# A helical minibinder against a MaoC family dehydratase

An aspartate, set between a glycine and a threonine in a short loop, marks one end of this binding site. Beside it runs a stretch of β-sheet rich in glutamates, with a valine and a leucine offering small nonpolar patches at the margins. The target is a MaoC family dehydratase from Halovivax, possibly a single domain of the protein, and the binder is a 94-residue minibinder with three helices.

Target sequence: MRYWEEYEVGETYRTAGRTVTESDISQFVELCGLFEPIFTDVEYVREHTPYDERFAPGELTGSFALGNVIRSGFIENAISMLDLEQTFLEPVFAGDTIAVDIEVDSVSETSDDERGIVVFEYEVTNQRGDTVAEMTETALIARRPDGE

Starting binder sequence: SIHRAAAIRAVQRLARLVSVLRAQAERGDGTEAQRRLIERYERAGEIFRELVNATIEKYPDEENLSPEEADEQREELQAALRTKRALVEAIRQQ

Predicted structure:
């Protein structure tokens, strides 16, 4: 079990994959109220993009990437996400499988000596080896309790 | 382009990682293993930076790319990112 002190700059990990399904896209669009033509009208997609089908909202890709990271067990004892930056590079379609390459970019103690701040870099890739998103998370992580 | 900006940021992040590793080694008594690790990351960063720069130089007028040229730039930047991932993975496996 890791506390902020045990994360090392430069360590990396690759998560398992998760396949995005058409149901995932429909549920995410409905849950979040993303009722834009790009997500609801395939003829709009065909008219305004080179694609024959809708693609996932970027927020879905980011959320599923975070889910992959969480399920990997690589990040432990997180208290909160302080910041998340995301850039979406490629569309993600139903049937695409995404995975995350995690890297620890920095580790520092908070000014009150109670916790640490760890910056993680995520490279989200699809089954073809393309990077579909880049993400940077700044996380607040707990301090090891005394006597452990 | 969004791909160009992302690749440039990735180059910068790898450079910052090297700087952090070097600073950590200087605060402790840097070991031979730490120095070799830093050197391997530096080499990976140079290779990656050169690939990204070569692509940028091929397409100097980013705002007037044909659809075909834009696709070519995108593919080259994706290939550069794949190379960077492979180099970093090789360092980790040592």

In the starting design, helix 1 of the binder reaches from target Leu89 across Glu121 and Glu134 to Val9. Helix 2 contributes a hydrogen bond from Tyr41 to the backbone of target Gly10. Helix 3 faces target Glu90, Glu123 and the loop carrying Asp130.

Every structure described here, and every gain, loss or tie in binding, comes from computation rather than measurement. Each mutant carries a change to the binder and is compared with the current lead, the best design up to that point.

## 1. p.Arg82Leu

The thing to know about p.Arg82Leu is that it is predicted to weaken the interaction with the target greatly. In the current lead, Arg82 on helix 3 lies against target Gly129 and forms a salt bridge with Asp130. Leucine offers a nonpolar surface but cannot pair with a carboxylate. The mutant cannot be placed on the target with confidence, so its contacts are unknown, but the lost charge pair is a plausible cause.

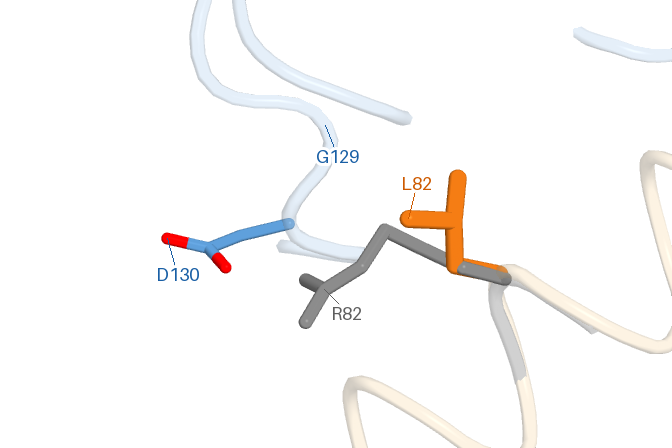
The p.Arg82Leu change beside target Gly129 and Asp130, with the old side chain in gray, the new one in orange and target residues in blue. The close-ups each come from a single predicted structure, whose polar contacts are dashed; the discussion ignores those that don't recur across predictions.

## 2. p.Arg74His

The p.Arg74His mutant is predicted to bind less avidly than the current lead. Arg74, earlier in helix 3, makes a salt bridge with target Glu90. Histidine is shorter and mostly uncharged at neutral pH, so it probably replaces neither the reach nor the charge of arginine. No reliable bound arrangement emerges to confirm this.

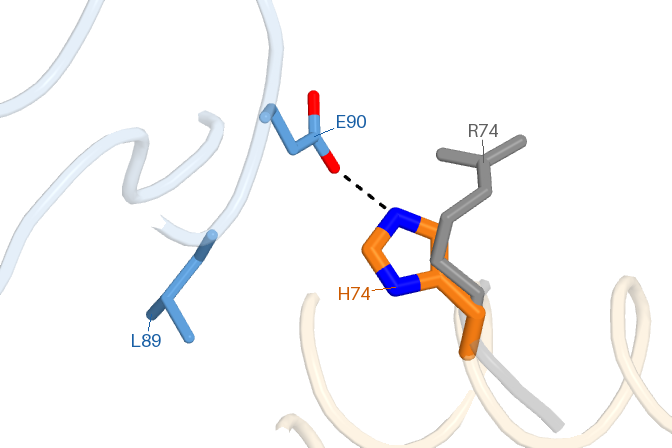
The p.Arg74His change with target Leu89 and Glu90.

## 3. p.Arg85Glu

The affinity of p.Arg85Glu is estimated to be far lower than that of the current lead. Arg85 on helix 3 rests on target Glu123 and Thr125, pairs its charge with Glu123, and hydrogen bonds to Thr131 and the backbone of Gly129. Glutamate reverses the charge and removes the hydrogen bond donors. The mutant's position on the target is uncertain, though repulsion from Glu123 is a reasonable inference.

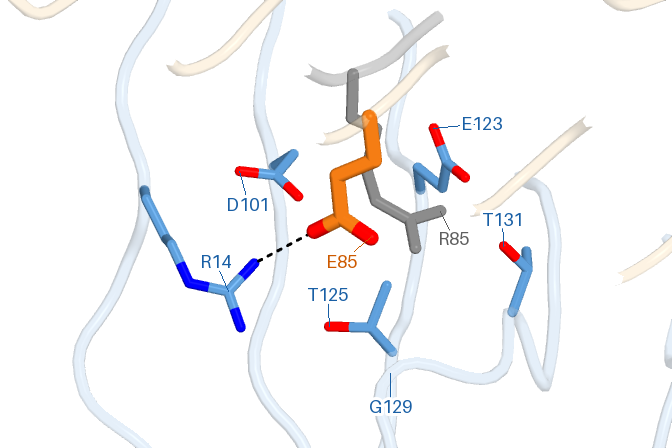
The p.Arg85Glu change with target Asp101, Glu123, Thr125, Gly129 and Thr131.

## 4. p.Ala10His

At first look, p.Ala10His seems to hurt predicted binding. Ala10 on helix 1 only grazes target Glu134. Histidine hydrogen bonds to that glutamate and leans on Glu123, while binder Arg9 gains a salt bridge with Glu134.

Farther away, however, binder Leu21 leaves target Val9, and binder Tyr41 loses its bond to the Gly10 backbone. The larger side chain may shift the binder enough to trade contacts at the edge of the site for local ones.

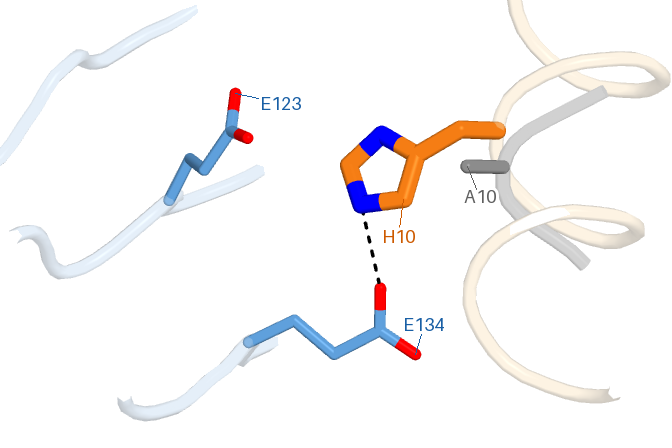
The p.Ala10His change with target Glu123 and Glu134.

## 5. p.Arg74Tyr

The p.Arg74Tyr mutant probably binds much worse, according to the prediction. Tyrosine is long and can donate a hydrogen bond, but it has no positive charge with which to keep the salt bridge to target Glu90. As with histidine, the bound arrangement is unresolved. Both results suggest that this position needs a flexible cation, although neither shows why tyrosine costs more.

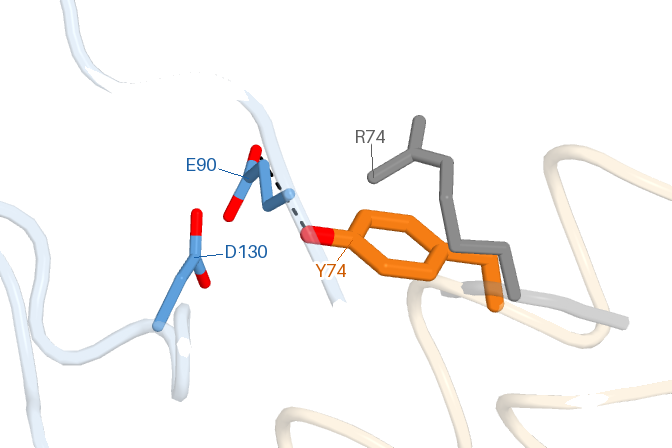
The p.Arg74Tyr change with target Glu90 and Asp130.

## 6. p.Lys84Arg

The computed effect of p.Lys84Arg on binding is favorable. Lys84 on helix 3 forms a salt bridge with target Glu123, whereas arginine pairs with Glu103 on the neighboring strand. Binder Arg9 also exchanges its hydrogen bond to target Thr87 for a salt bridge with Glu134.

Glu123 already has binder Arg85 as a partner, so the longer side chain may help by spreading positive charge over more of the acidic surface. This mutant becomes the current lead.

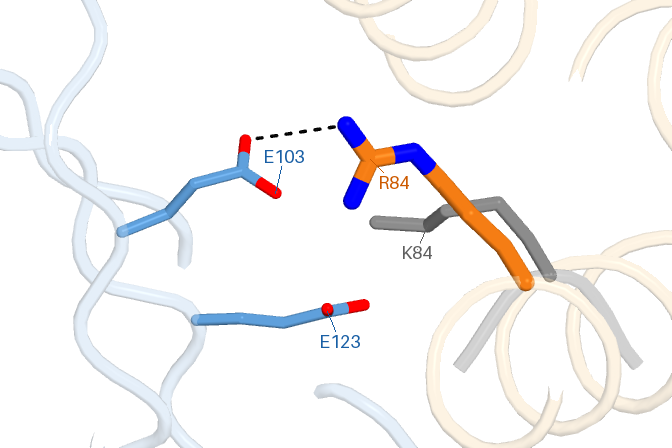
The p.Lys84Arg change with target Glu103 and Glu123.

## 7. p.Gln78Phe

The main point about p.Gln78Phe is that it weakens the modelled interaction. Gln78 on helix 3 sits against target Asp130 and Thr131, and its amide hydrogen bonds to Glu90 and the Thr131 backbone. Phenylalanine touches the same residues but makes neither bond, which probably leaves their polar groups poorly satisfied.

Binder Glu75 also comes close to the like charge of target Asp130. On helix 1, Ile2 and His3 lose their packing against target Thr87 and Leu89, respectively.

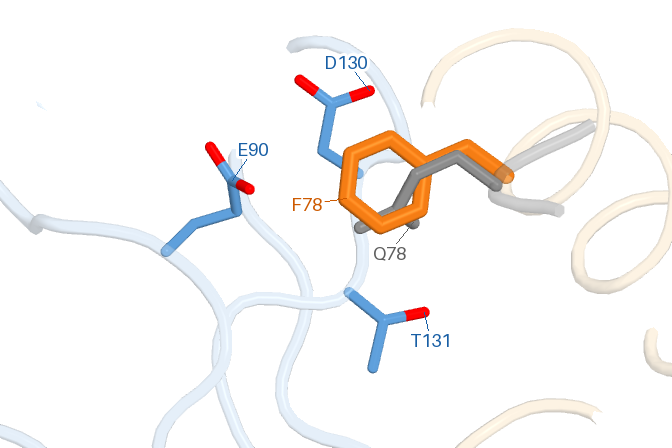
The p.Gln78Phe change with target Glu90, Asp130 and Thr131.

## 8. p.Leu77Phe

The p.Leu77Phe mutant is expected to bind more avidly than the current lead. Neither leucine nor phenylalanine at this position in helix 3 makes lasting contact with the target, so the contacts do not explain the gain. The ring might improve packing within the binder, but that is conjecture. The change is carried forward alongside Arg84.

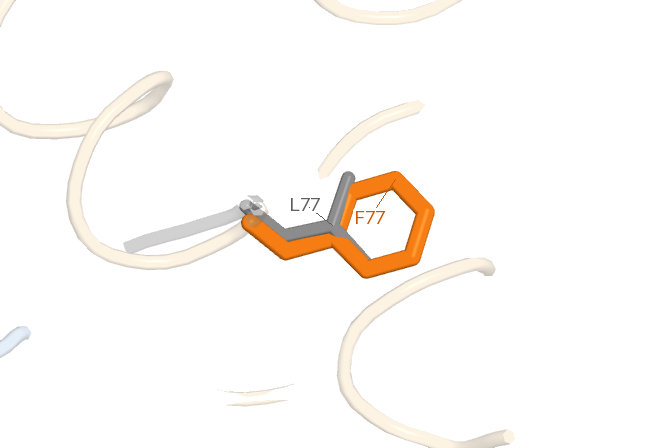
The p.Leu77Phe change, with no target residue near enough to be drawn.

## 9. p.Glu62Asp

The estimated affinity of p.Glu62Asp is close to that of the current lead. Position 62 lies in a binder loop, and neither residue engages the target steadily. Shortening the side chain while keeping its charge appears to matter little here. The current lead retains Glu62.

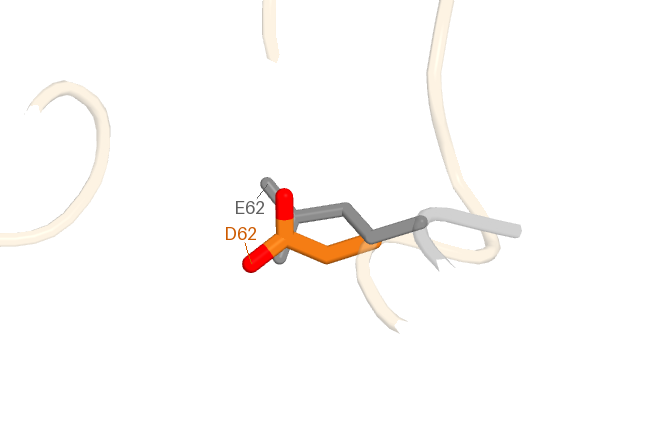
The p.Glu62Asp change, with no target residue within drawing range.

## 10. p.Arg13Met

In brief, p.Arg13Met seems to hurt predicted binding badly. Arg13 on helix 1 lies along target Glu121 and forms salt bridges with both Glu121 and Glu134. Methionine is also long and flexible, but it is neutral and merely brushes target Asp105 and Glu121. Binder Arg9 loses its own salt bridge with Glu134 as well. Length alone is evidently insufficient, and charge is probably what holds this part of the helix against the sheet.

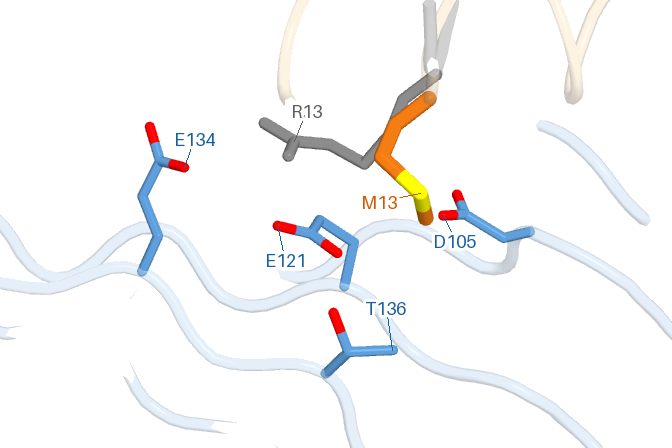
The p.Arg13Met change with target Asp105, Glu121 and Glu134.

## 11. p.Glu89Ala

By computation, p.Glu89Ala probably binds the target better. Binder Glu89, late in helix 3, has no persistent target contact, and alanine only just reaches target Thr12. The gains appear elsewhere: binder Arg85 adds a salt bridge with target Asp101, binder Arg92 adds one with target Glu8, and binder Tyr41 settles against target Gly10.

Glu89 sits about a helical turn from each of these arginines. Removing it may free them to face the target, ease repulsion from the acidic surface, or simply allow a closer approach. The current lead now carries p.Leu77Phe/p.Lys84Arg/p.Glu89Ala.

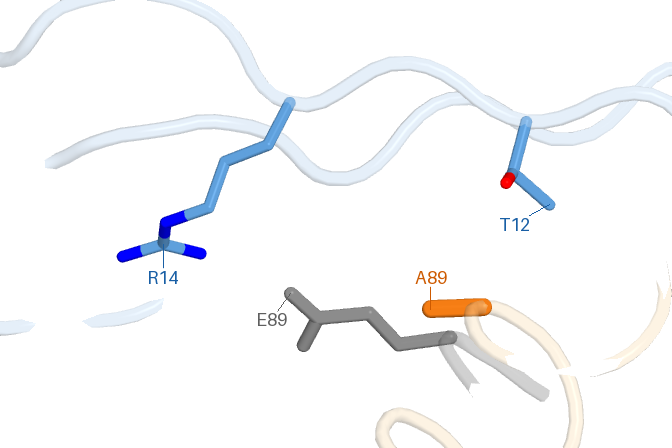
The p.Glu89Ala change with target Thr12 and Arg14.

## 12. p.Gln78Met

The computed effect of p.Gln78Met on binding is strongly unfavorable. Methionine is similar to glutamine in size and packs against target Glu90, Asp130 and Thr131. It cannot reproduce the hydrogen bonds to Glu90 and the Thr131 backbone. With no other contact gained or lost, this mutant points more directly than phenylalanine does to the value of the amide.

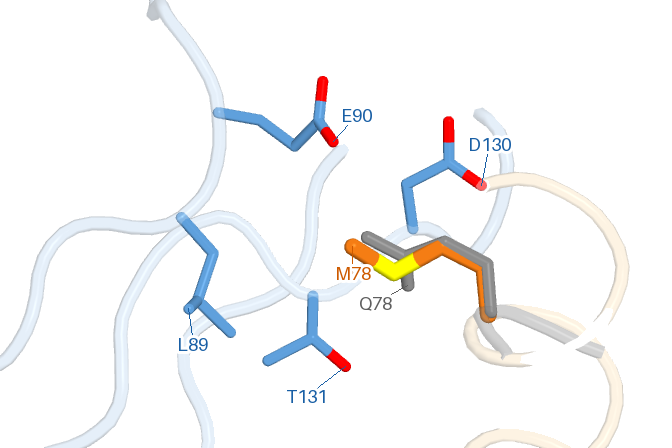
The p.Gln78Met change with target Leu89, Glu90, Asp130 and Thr131.

## 13. p.Ala89Tyr

What matters about p.Ala89Tyr is that it is predicted to weaken the interaction. Alanine's light touch on target Thr12 disappears, and tyrosine finds no stable contact in its place. These small differences do not fully explain the decline. Since alanine outperforms both glutamate and tyrosine, small size may count here as well as the absence of negative charge.

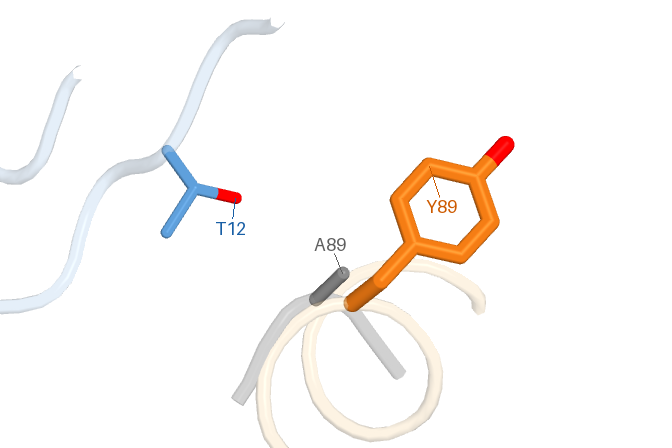
The p.Ala89Tyr change with target Thr12.

## 14. p.Arg9Ala

The p.Arg9Ala mutant is likely, in the model, to bind less avidly than the current lead. Arg9 on helix 1 forms a salt bridge with target Glu134, while alanine makes no steady contact. Binder His3 regains its packing on target Leu89, apparently without making up the difference. Arg9 thus seems to contribute even though binder Arg13 engages the same glutamate.

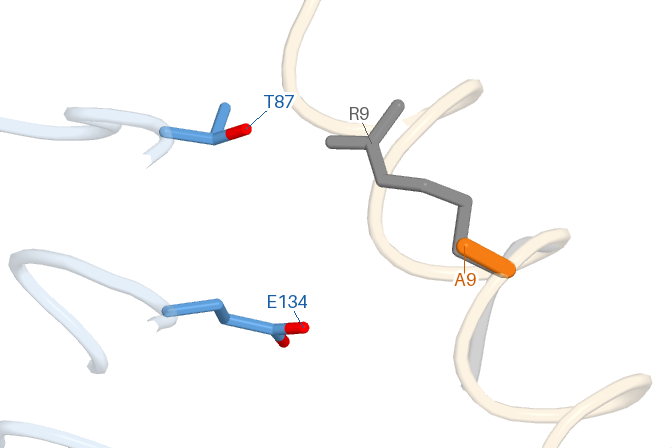
The p.Arg9Ala change with target Thr87 and Glu134.

## 15. p.Arg85His

The affinity of p.Arg85His is estimated to fall below that of the current lead. Arg85 now bridges target Asp101 and Glu123, rests on both and on Thr125, and hydrogen bonds to Thr131 and the Gly129 backbone. Histidine keeps only packing and a hydrogen bond with Asp101, and binder Gln78 loses its packing on target Thr131.

The shorter ring apparently cannot span from the sheet to the loop. The decline is milder than with glutamate, as the charges would suggest, though the two mutants are compared with different leads.

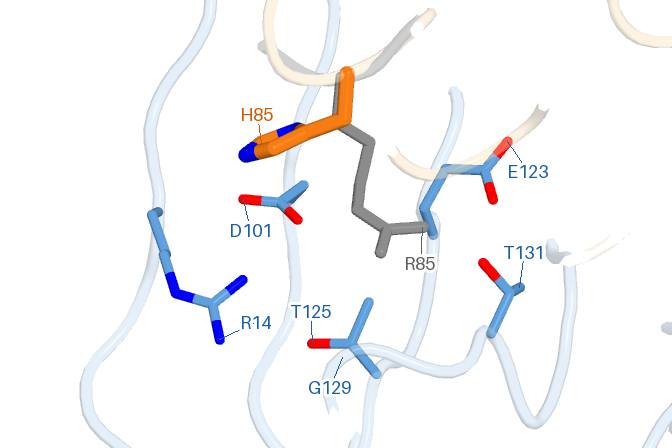
The p.Arg85His change with target Asp101, Glu123, Thr125, Gly129 and Thr131.

## 16. p.Gln78Ser

In short, p.Gln78Ser seems to do great harm to predicted binding. Serine hydrogen bonds to target Asp130 but gives up glutamine's packing and its bonds to Glu90 and the Thr131 backbone. Binder Arg74 loses a salt bridge that it makes with Asp130 in the current lead, and binder Glu75 draws near that same negative charge. Binder His3 recovers contact with target Leu89, to little apparent benefit.

Taken with phenylalanine and methionine, serine suggests that position 78 needs both polarity and reach.

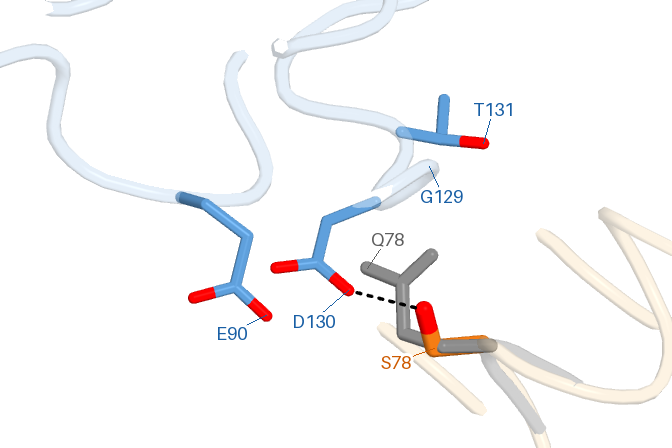
The p.Gln78Ser change with target Glu90, Gly129, Asp130 and Thr131.

## The final design and what the target favors

The best design overall is p.Leu77Phe/p.Lys84Arg/p.Glu89Ala. It is predicted to bind far better than the starting design, and its interface is modelled with confidence.

Final binder sequence: SIHRAAAIRAVQRLARLVSVLRAQAERGDGTEAQRRLIERYERAGEIFRELVNATIEKYPDEENLSPEEADEQREEFQAALRTRRALVAAIRQQ

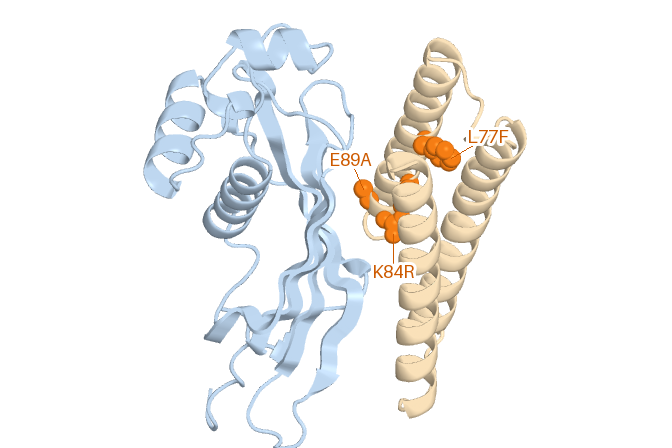
The whole final complex, with the target in pale blue, the binder in pale orange and the side chains that differ from the start as orange spheres.

The predictions favor long, positively charged side chains matched to the target's carboxylates. On binder helix 1, Arg13 engages target Glu121 and Glu134, supported by Arg9. On helix 3, Arg74 pairs with target Glu90 and Asp130, Arg82 with Asp130, Arg84 with Glu103, and Arg85 with Asp101 and Glu123. Among these charges, binder position 78 favors glutamine, whose amide links target Glu90 to the Thr131 backbone.

Small residues are preferred at binder positions 10 and 89, and phenylalanine is favored at 77 for reasons the contacts do not reveal. At the margins, binder Ile2 and Ala6 cover target Leu89, and binder Leu17, Val20 and Leu21 cover target Val9. Binder His3, Tyr41 and Arg92 add polar contacts, although none of these marginal positions is tested directly.

The predictions argue against neutral or acidic replacements for the tested arginines, nonpolar or short substitutes for Gln78, and bulky rings at binder positions 10 and 89. They also disfavor glutamate at binder position 89, even though it makes no steady contact with the target.